The target was a gamma-butyrobetaine hydroxylase-like N-terminal domain-containing protein from Candidatus Marinimicrobia.

Target sequence: MHILDVQQFPTGLAIRWDDAKESFIEYKPLRDACPCANCSGESDIFGTKYFGIKRKKNEQSYHLVSVQKVGHYAIQLAWADKHDSGIYTYELLRQIDLSENAK

Starting antibody Fv, numbered sequentially along each chain: VH: QVQLLQSGAELVRPGASVTLSCKASGYTYTGHVTHWVKQTPVRGLDWIGAFHSKTGESASNQKVKGRAILTADKSSSTAYMELRSLTSEDSAVYYCTRPLNTGGYYVWGTGTTVTVSS VL: DVLMTQTPLSLPVSLGGQASISCRSSQSLLDSGGDNLLEWYLQKPGQSPKLLIYKASNRASGVPDRFSGSGSGTDFTLKISRVETEDLGVYYCFQNKHEPKTFGGGTKLEIK

The predicted pose of the binder on its target:
């Protein structure tokens, strides 16, 4: 499955998928689920996680600036606090969407 | 056959408001986003904004921020755009558009002509 | 805003002739997946716009193969071979990569 188009709204991102589904993901859960090494950690081959230095988030951390495709499997998000290292797989985006709708 | 049927032509005075409607029929896509586009002979087509019918949020072009109010009524499958504080620059044809289902294309409404007469 | 510049503004053609329309964007429309998020629309007189081309080069359903789109990044072209009377109208390019979404100024295809 692939993203057909994306629309930014004040509180979240609407994503239209090629399987006729549409997701809406709020910026806070989207940013908080950032999969980059600093935000979610890196694992070595033994399963030990290592975290980068975390910086305090501010209002700009939740303001989405741009969305960019990565290959055929993910998107990269750029935030107004200049954080842009998160590569969100399509599977991760669907999981975030399902988790937020279950609340 | 998917159709977006828009309300009829409007003749309004400067400073007034107008509400345009866009009714979906034959539409099976479950998505919540409707877009609105303005057309003039000079500027061509301009995106105005979008409304998400589940969250109630709208996004709009900076040029119309605060004057374009986007809403929808799920029970009637109708989207609405209210334009406030009209000027002659708002004289245009206005279209709604929504995604067609799995084809990745959009269906466009029939268009509504708004004429702001001074 | 991303500026979309179409040339020419008016394009007179003979029936059966060929037309070429240029669209240039102020920012790249190429995403990292290799898709150019550029569309072409035709608006015939008295009608709403209809999609012709998506992702720069893919014809929408029902669009004849005499329409072809090409280009990448910031420079795109729509070509129409063997122009017919039903091809007359205003052609718009449209970008869907950057917010706000923006259209080109239009190119009117008309008979010489």

All structures and outcomes described here were computed, not measured by experiment.

According to the structural model, the heavy-chain replacement P99D greatly decreased binding to the target. In the starting design, which served as the incumbent, this CDR-H3 proline rested against the target's Arg16. An aspartate beside an arginine might suggest a salt bridge, but the mutant could not be placed on the target with confidence. Proline restricts the backbone and offers a nonpolar surface, and losing either property may have outweighed any charge attraction.

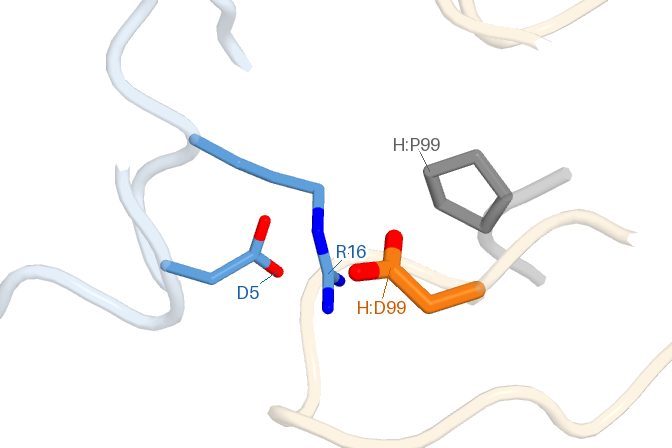
Heavy-chain P99D laid onto the earlier design's pose near target Asp5 and Arg16, with the old side chain gray, the new one orange and the target's residues blue. Here and below, any dashes link polar atoms that lie close in one sampled model; the discussion ignores those that don't recur across predictions.

Against the target, the mutant with heavy-chain A50N and E57V was predicted to perform far worse than the incumbent. Both positions lay in CDR-H2. Ala50 had fitted against target Gln7 and Phe9, while Glu57 had lain along Phe9, Pro10 and Thr11 and hydrogen-bonded to Thr11, including its backbone. Valine could not supply those bonds, and asparagine put a larger, polar group near an aromatic ring. No reliable pose emerged, and the blame could not be divided between the replacements.

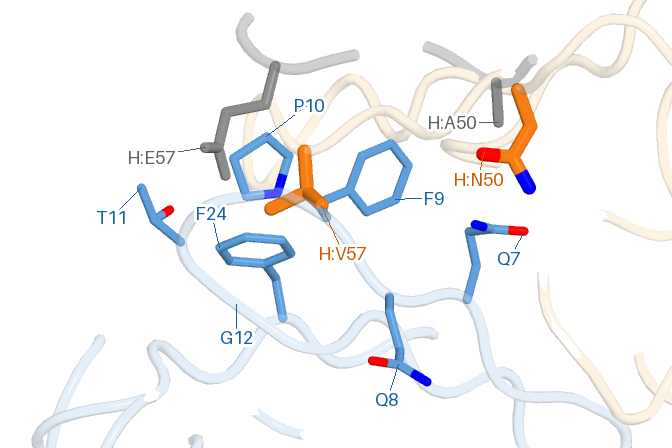
Heavy-chain A50N and E57V laid onto the earlier design's pose, with target Gln7, Phe9, Pro10 and Thr11 among the residues drawn.

The binder was next altered by heavy-chain E57Y alone, and its predicted grip on the target was greatly loosened. Again there was no dependable pose. Tyrosine can hydrogen-bond, but its hydroxyl sits at the far end of a rigid ring. A reasonable inference, consistent with the valine mutant too, was that the target loop at Thr11 suited the reach and flexibility of glutamate and its carboxylate.

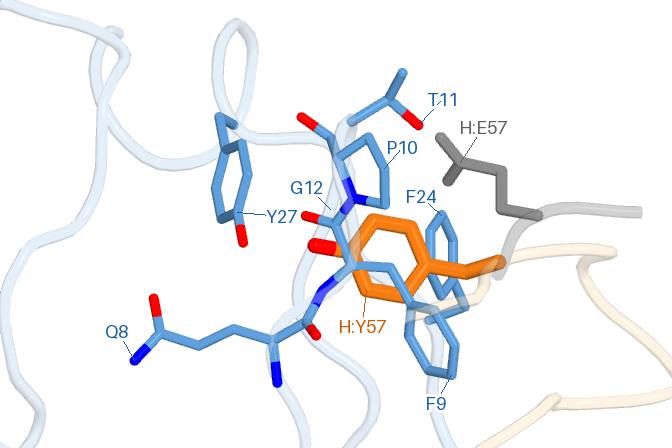
Heavy-chain E57Y laid onto the earlier design's pose, near target Phe9, Pro10, Thr11 and Phe24.

Heavy-chain F51E together with light-chain E99A, compared with the incumbent, was predicted to reduce affinity. Heavy-chain position 51, in CDR-H2, only grazed target Phe9 with either side chain. Light-chain Glu99, in CDR-L3, had brushed target Val6, Gln7 and Gln8, whereas alanine kept no steady contact. Such faint contacts explained little. A charge at position 51 may have disturbed the antibody's own packing, but neither replacement was tested alone.

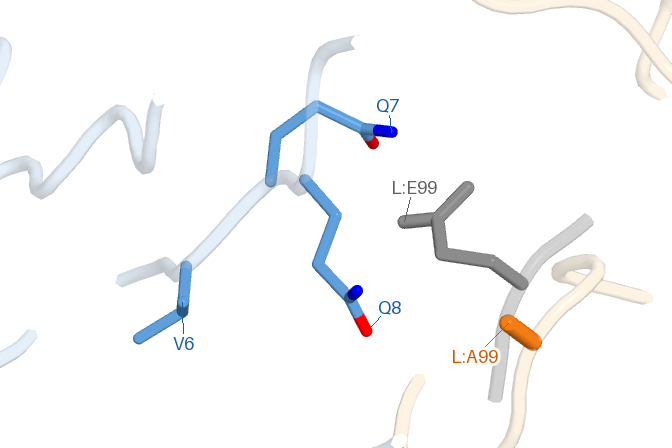
Light-chain E99A beside target Val6, Gln7 and Gln8.

Checked in silico, heavy-chain F51Y looked like a wash, and the incumbent stayed. Tyrosine, like phenylalanine, made only glancing contact with target Phe9. The ring was preserved, and the added hydroxyl found no partner on the target.

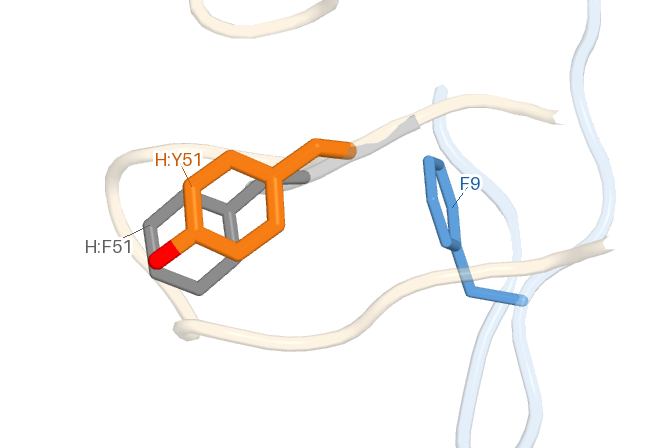
Heavy-chain F51Y near target Phe9.

Against the incumbent, the heavy-chain T55F mutant probably lost on predicted affinity. Thr55 of CDR-H2 lay against target Phe24, and the new phenylalanine did the same. Pairing aromatic rings can be favorable, but here the larger side chain reached no additional target residue. The contacts did not account for the likely decline.

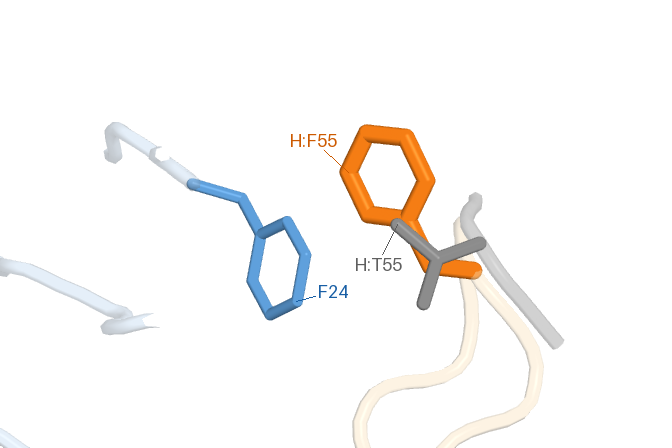
Heavy-chain T55F beside target Phe24.

According to the structural model, heavy-chain V33Y sharply decreased binding. Val33 of CDR-H1 was one of several side chains gathered around target Phe9, along with heavy-chain Ala50, His52, Glu57 and Ala59. With tyrosine there, the binder's position became uncertain. The likely reason was crowding, since a compact valine could leave room for the target's ring where a second ring could not.

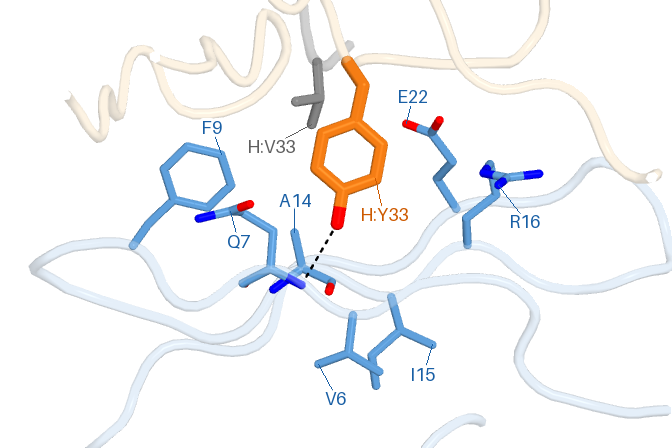
Heavy-chain V33Y with target Gln7, Phe9, Ala14, Arg16 and neighboring residues.

The mutant carrying heavy-chain A50M and light-chain K55T performed far worse than the incumbent in the prediction, and it yielded no trustworthy pose. Light-chain Lys55, in CDR-L2, had made no lasting contact with the target, while heavy-chain Ala50 had sat directly against Gln7 and Phe9. Suspicion therefore fell on the methionine. Polar asparagine and nonpolar methionine at position 50 had both appeared in much poorer mutants, suggesting a limit on size, although each had come with a second replacement.

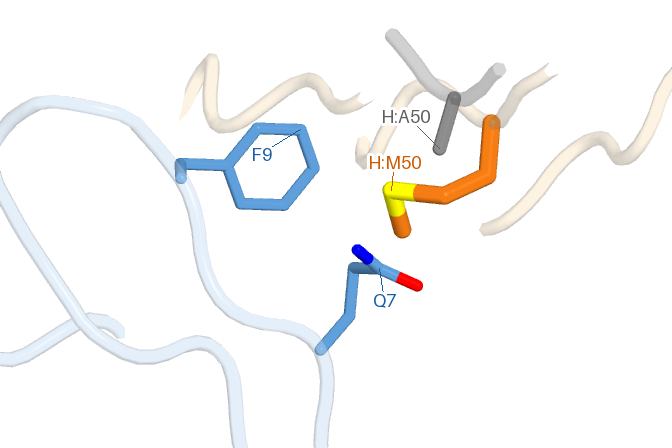
Heavy-chain A50M laid onto the earlier design's pose, beside target Gln7 and Phe9.

The binder was altered by light-chain N96T and E99Q, and its modelled grip stayed about as it was. Within CDR-L3, neither asparagine nor threonine at position 96 engaged the target steadily. Gln99 settled against target Gln8, where glutamate had only skimmed the strand, and light-chain Lys101 gained a salt bridge to target Asp5. These additions brought no clear advantage, so the starting design remained the incumbent.

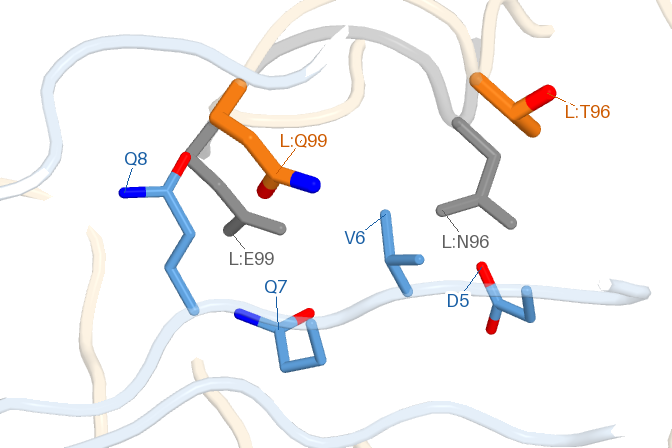
Light-chain N96T and E99Q with target Asp5, Val6, Gln7 and Gln8.

Heavy-chain G104Y combined with light-chain E99Q was predicted to enhance affinity, and this mutant became the incumbent. In CDR-H3, the backbone hydrogen bond from Gly104 to target Arg16 gave way to a tyrosine lying against target Leu4, a natural nonpolar partner for a ring. Light-chain Gln99 now hydrogen-bonded to the target's Val6 backbone and to Gln7, while resting on Gln8. Unlike a carboxylate, its amide could both donate and accept hydrogen bonds, which suits the edge of a strand.

Elsewhere, heavy-chain Thr102 reached target Asp18 and Asp19, and the backbone of light-chain Gly33 bonded to target His72. Because E99Q had brought no gain alongside N96T, the tyrosine may have been important, either directly or by helping to seat the glutamine. The credit nevertheless belonged to the pair.

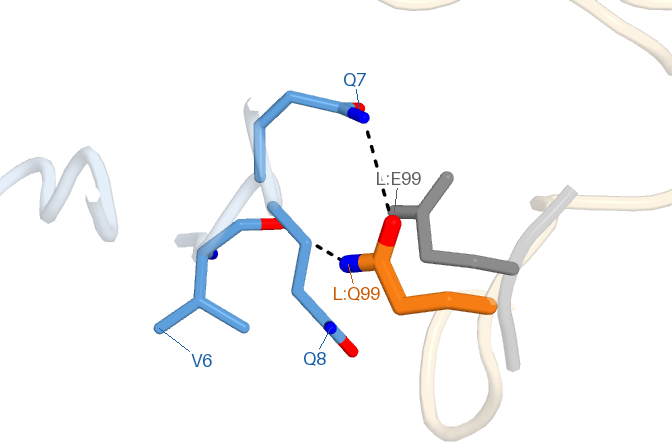
Light-chain E99Q beside target Val6, Gln7 and Gln8.

Checked in silico against this new incumbent, light-chain Q99L looked like a downgrade. Leucine fitted against target Val6, Gln8 and Val67, but it gave up the glutamine's hydrogen bonds to Val6 and Gln7. Heavy-chain Thr102 also lost touch with target Asp18, Asp19 and Ala20. Nonpolar contact apparently did not compensate for leaving the strand's polar groups without their partner, and Gln99 was retained.

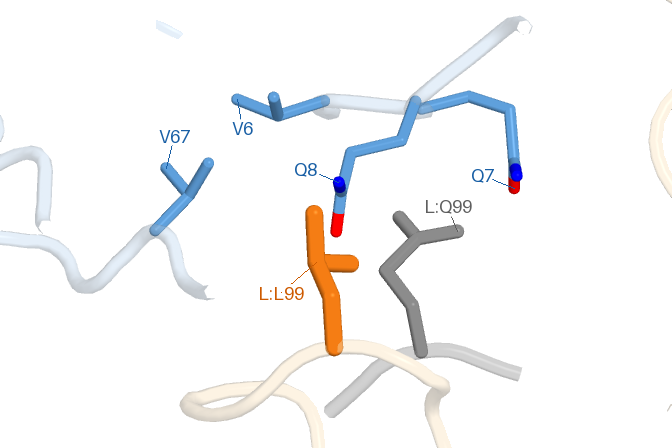
Light-chain Q99L with target Val6, Gln7, Gln8 and Val67.

Against the incumbent, the light-chain S32L mutant won on predicted affinity and took its place. Ser32 of CDR-L1 had hydrogen-bonded to the backbone of target Lys69 and Gly71. Leucine instead lay against Gln68 and Val70, and the backbones of both Leu32 and its neighbor Gly33 bonded to the backbone of target Lys69. Some heavy-chain packing was lost, between Tyr29 and target Ala20, His32 and Glu22, and Thr102 and Asp18.

The comparison with Q99L was instructive, since both put leucine in place of a hydrogen-bonding side chain. At position 32 the main chain took over the polar role, which plausibly let the binder gain nonpolar contact while keeping the target strand satisfied.

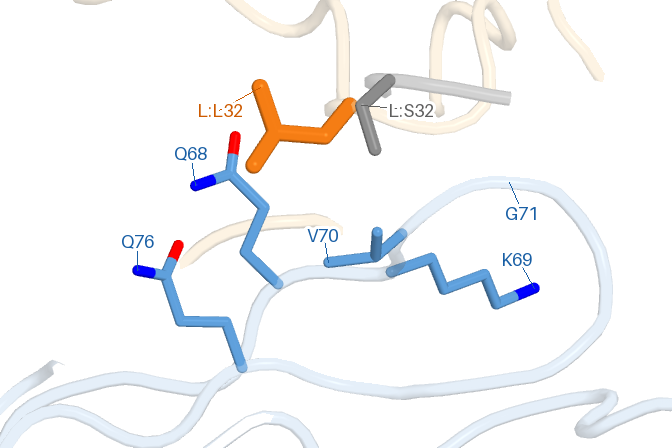
Light-chain S32L beside target Gln68, Lys69, Val70 and Gly71.

According to the structural model, heavy-chain A59V left binding essentially unaffected and was not carried forward. Both side chains at this CDR-H2 position touched target Phe9. This side of the ring evidently tolerated a little more bulk without rewarding it.

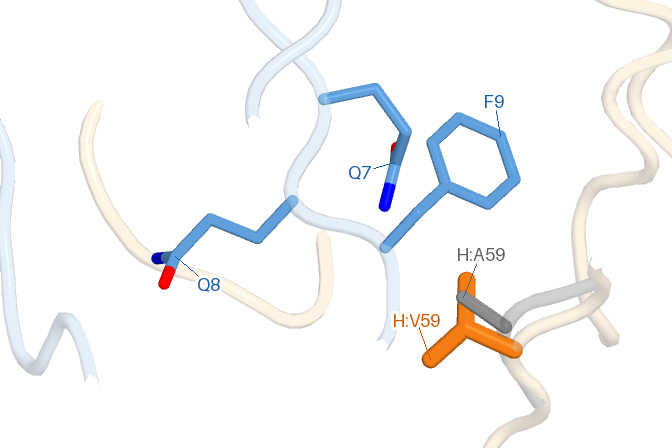
Heavy-chain A59V near target Gln7, Gln8 and Phe9.

Against the target, the light-chain D31S mutant was computed to perform worse than the incumbent. Asp31 of CDR-L1 had rested against target Lys69, whereas serine came only fleetingly near Lys69 and Gly71. The shorter side chain offered less surface and no negative charge. An attraction to the lysine may therefore have been lost, although the model had shown no salt bridge there.

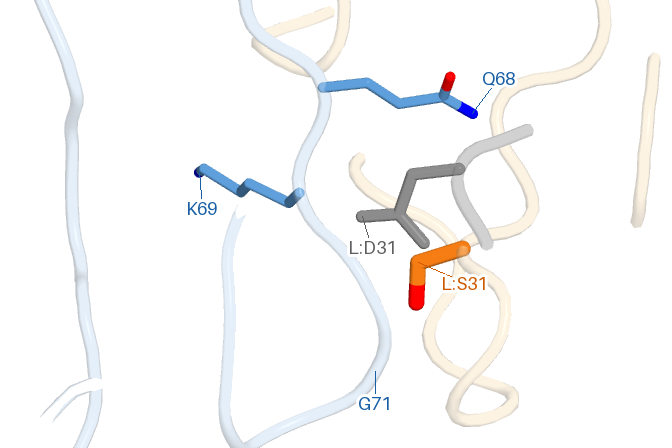
Light-chain D31S near target Gln68, Lys69 and Gly71.

The binder was altered by heavy-chain H32S and G103T, which left its predicted grip much the same. In CDR-H1, Ser32 preserved the backbone hydrogen bond to target Glu22 and added a bond from its side chain. In CDR-H3, Thr103 kept the glycine's backbone bond to target Arg16. Heavy-chain Tyr29, Asn101 and Thr102 gained contacts with target Glu22, Arg16 and Asp18, respectively. Meanwhile, light-chain Gln99 lost its bonds to the Val6 and Gln8 backbone and its packing on Gln7. Gains on one side may have cancelled losses on the other, and neither replacement was kept.

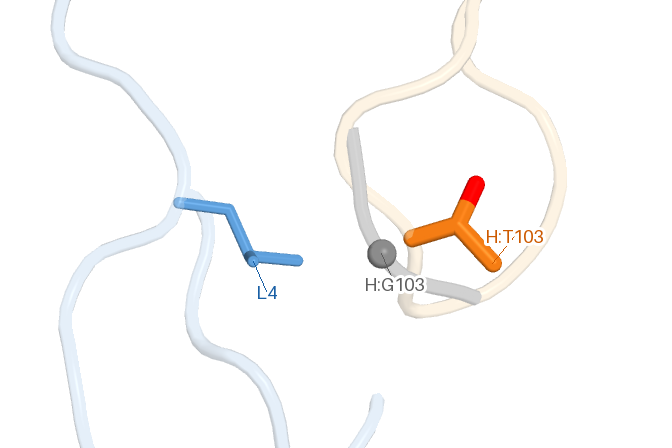
Heavy-chain G103T with target Leu4.

Heavy-chain G31S, compared with the incumbent, was predicted to preserve affinity and was not adopted. The CDR-H1 glycine had scarcely reached target Glu22, and serine formed a hydrogen bond to it. Heavy-chain Tyr29 and His32 also gained contact with Glu22, and Tyr29 with target Ala20. As in the previous mutant, more bonding to this glutamate brought no net gain, perhaps because it merely replaced bonding to water.

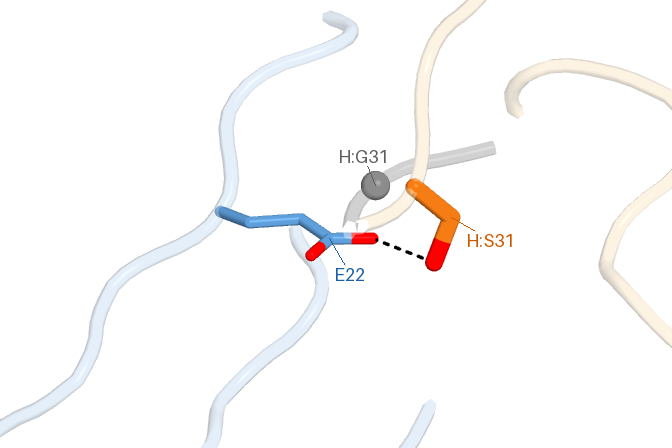
Heavy-chain G31S beside target Glu22.

Checked in silico, heavy-chain L100F with light-chain L30F looked about even with the incumbent, which remained in place. In CDR-H3, the slight contact of Leu100 with target Arg16 faded with phenylalanine. In CDR-L1, either residue at position 30 only skirted target Gln68. Heavy-chain His32, Asn101 and Thr102 picked up contacts with target Glu22, Arg16 and Asp18, but neither new ring found a target surface to cover.

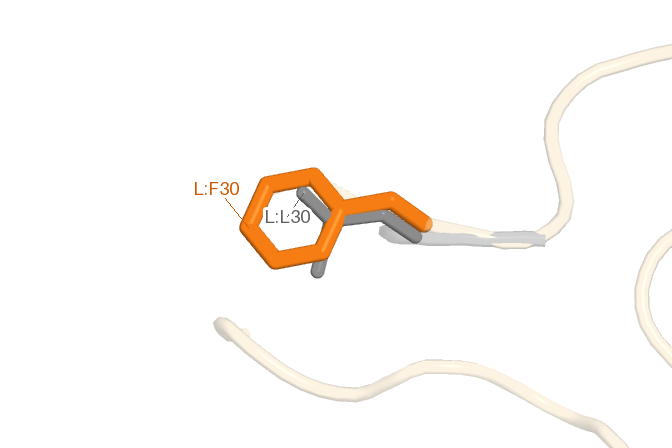
Light-chain L30F, with no target residue close enough to be drawn.

Against the incumbent, the light-chain N96T mutant tied on predicted affinity and was set aside. Asn96 had lightly touched target Leu4 and Asp5, and threonine held no steady contact, while heavy-chain Tyr29 came to rest on target Ala20. Tested alone, this CDR-L3 replacement appeared as inconsequential as its marginal contacts suggested.

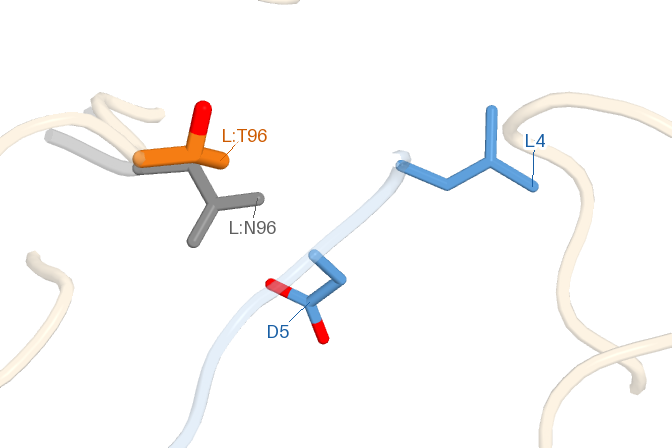
Light-chain N96T near target Leu4 and Asp5.

The best design overall thus carried heavy-chain G104Y and light-chain E99Q and S32L. It was predicted to bind far better than the starting design, and its interface was modelled with confidence.

Final sequence: VH: QVQLLQSGAELVRPGASVTLSCKASGYTYTGHVTHWVKQTPVRGLDWIGAFHSKTGESASNQKVKGRAILTADKSSSTAYMELRSLTSEDSAVYYCTRPLNTGYYYVWGTGTTVTVSS VL: DVLMTQTPLSLPVSLGGQASISCRSSQSLLDLGGDNLLEWYLQKPGQSPKLLIYKASNRASGVPDRFSGSGSGTDFTLKISRVETEDLGVYYCFQNKHQPKTFGGGTKLEIK

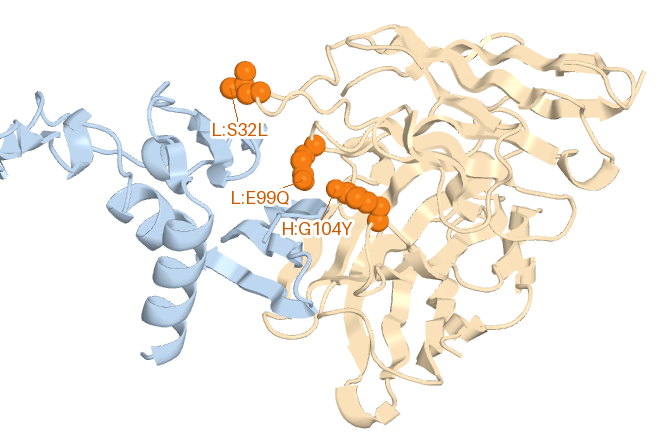
The whole final complex, with the target pale blue, the binder pale orange and the side chains that differ from the start shown as orange spheres.

The predictions favored a binder that enclosed target Phe9 without crowding it. That meant compact valine and alanine at heavy-chain positions 33 and 50, alanine or valine at 59, and His52 and Thr55 extending the contact to target Phe24. They also favored heavy-chain Glu57 for hydrogen bonding to target Thr11, and Pro99 against target Arg16. Bulk at position 33 or 50, and the substitutes tried for Glu57 or Pro99, accompanied the largest predicted losses and were the main things to avoid.

Along the target strand from Leu4 to Gln8, the preferred arrangement paired an aromatic ring at heavy-chain 104 with a hydrogen-bonding amide at light-chain 99, where leucine was a poorer choice. Heavy-chain Tyr106 supplied a further bond to target Asp5. Along target Gln68 to Val70, the predictions favored aspartate at light-chain 31, nonpolar leucine at 32 and backbone pairing with Lys69. Extra hydrogen bonds to target Glu22 and larger rings at the margins offered no predicted benefit.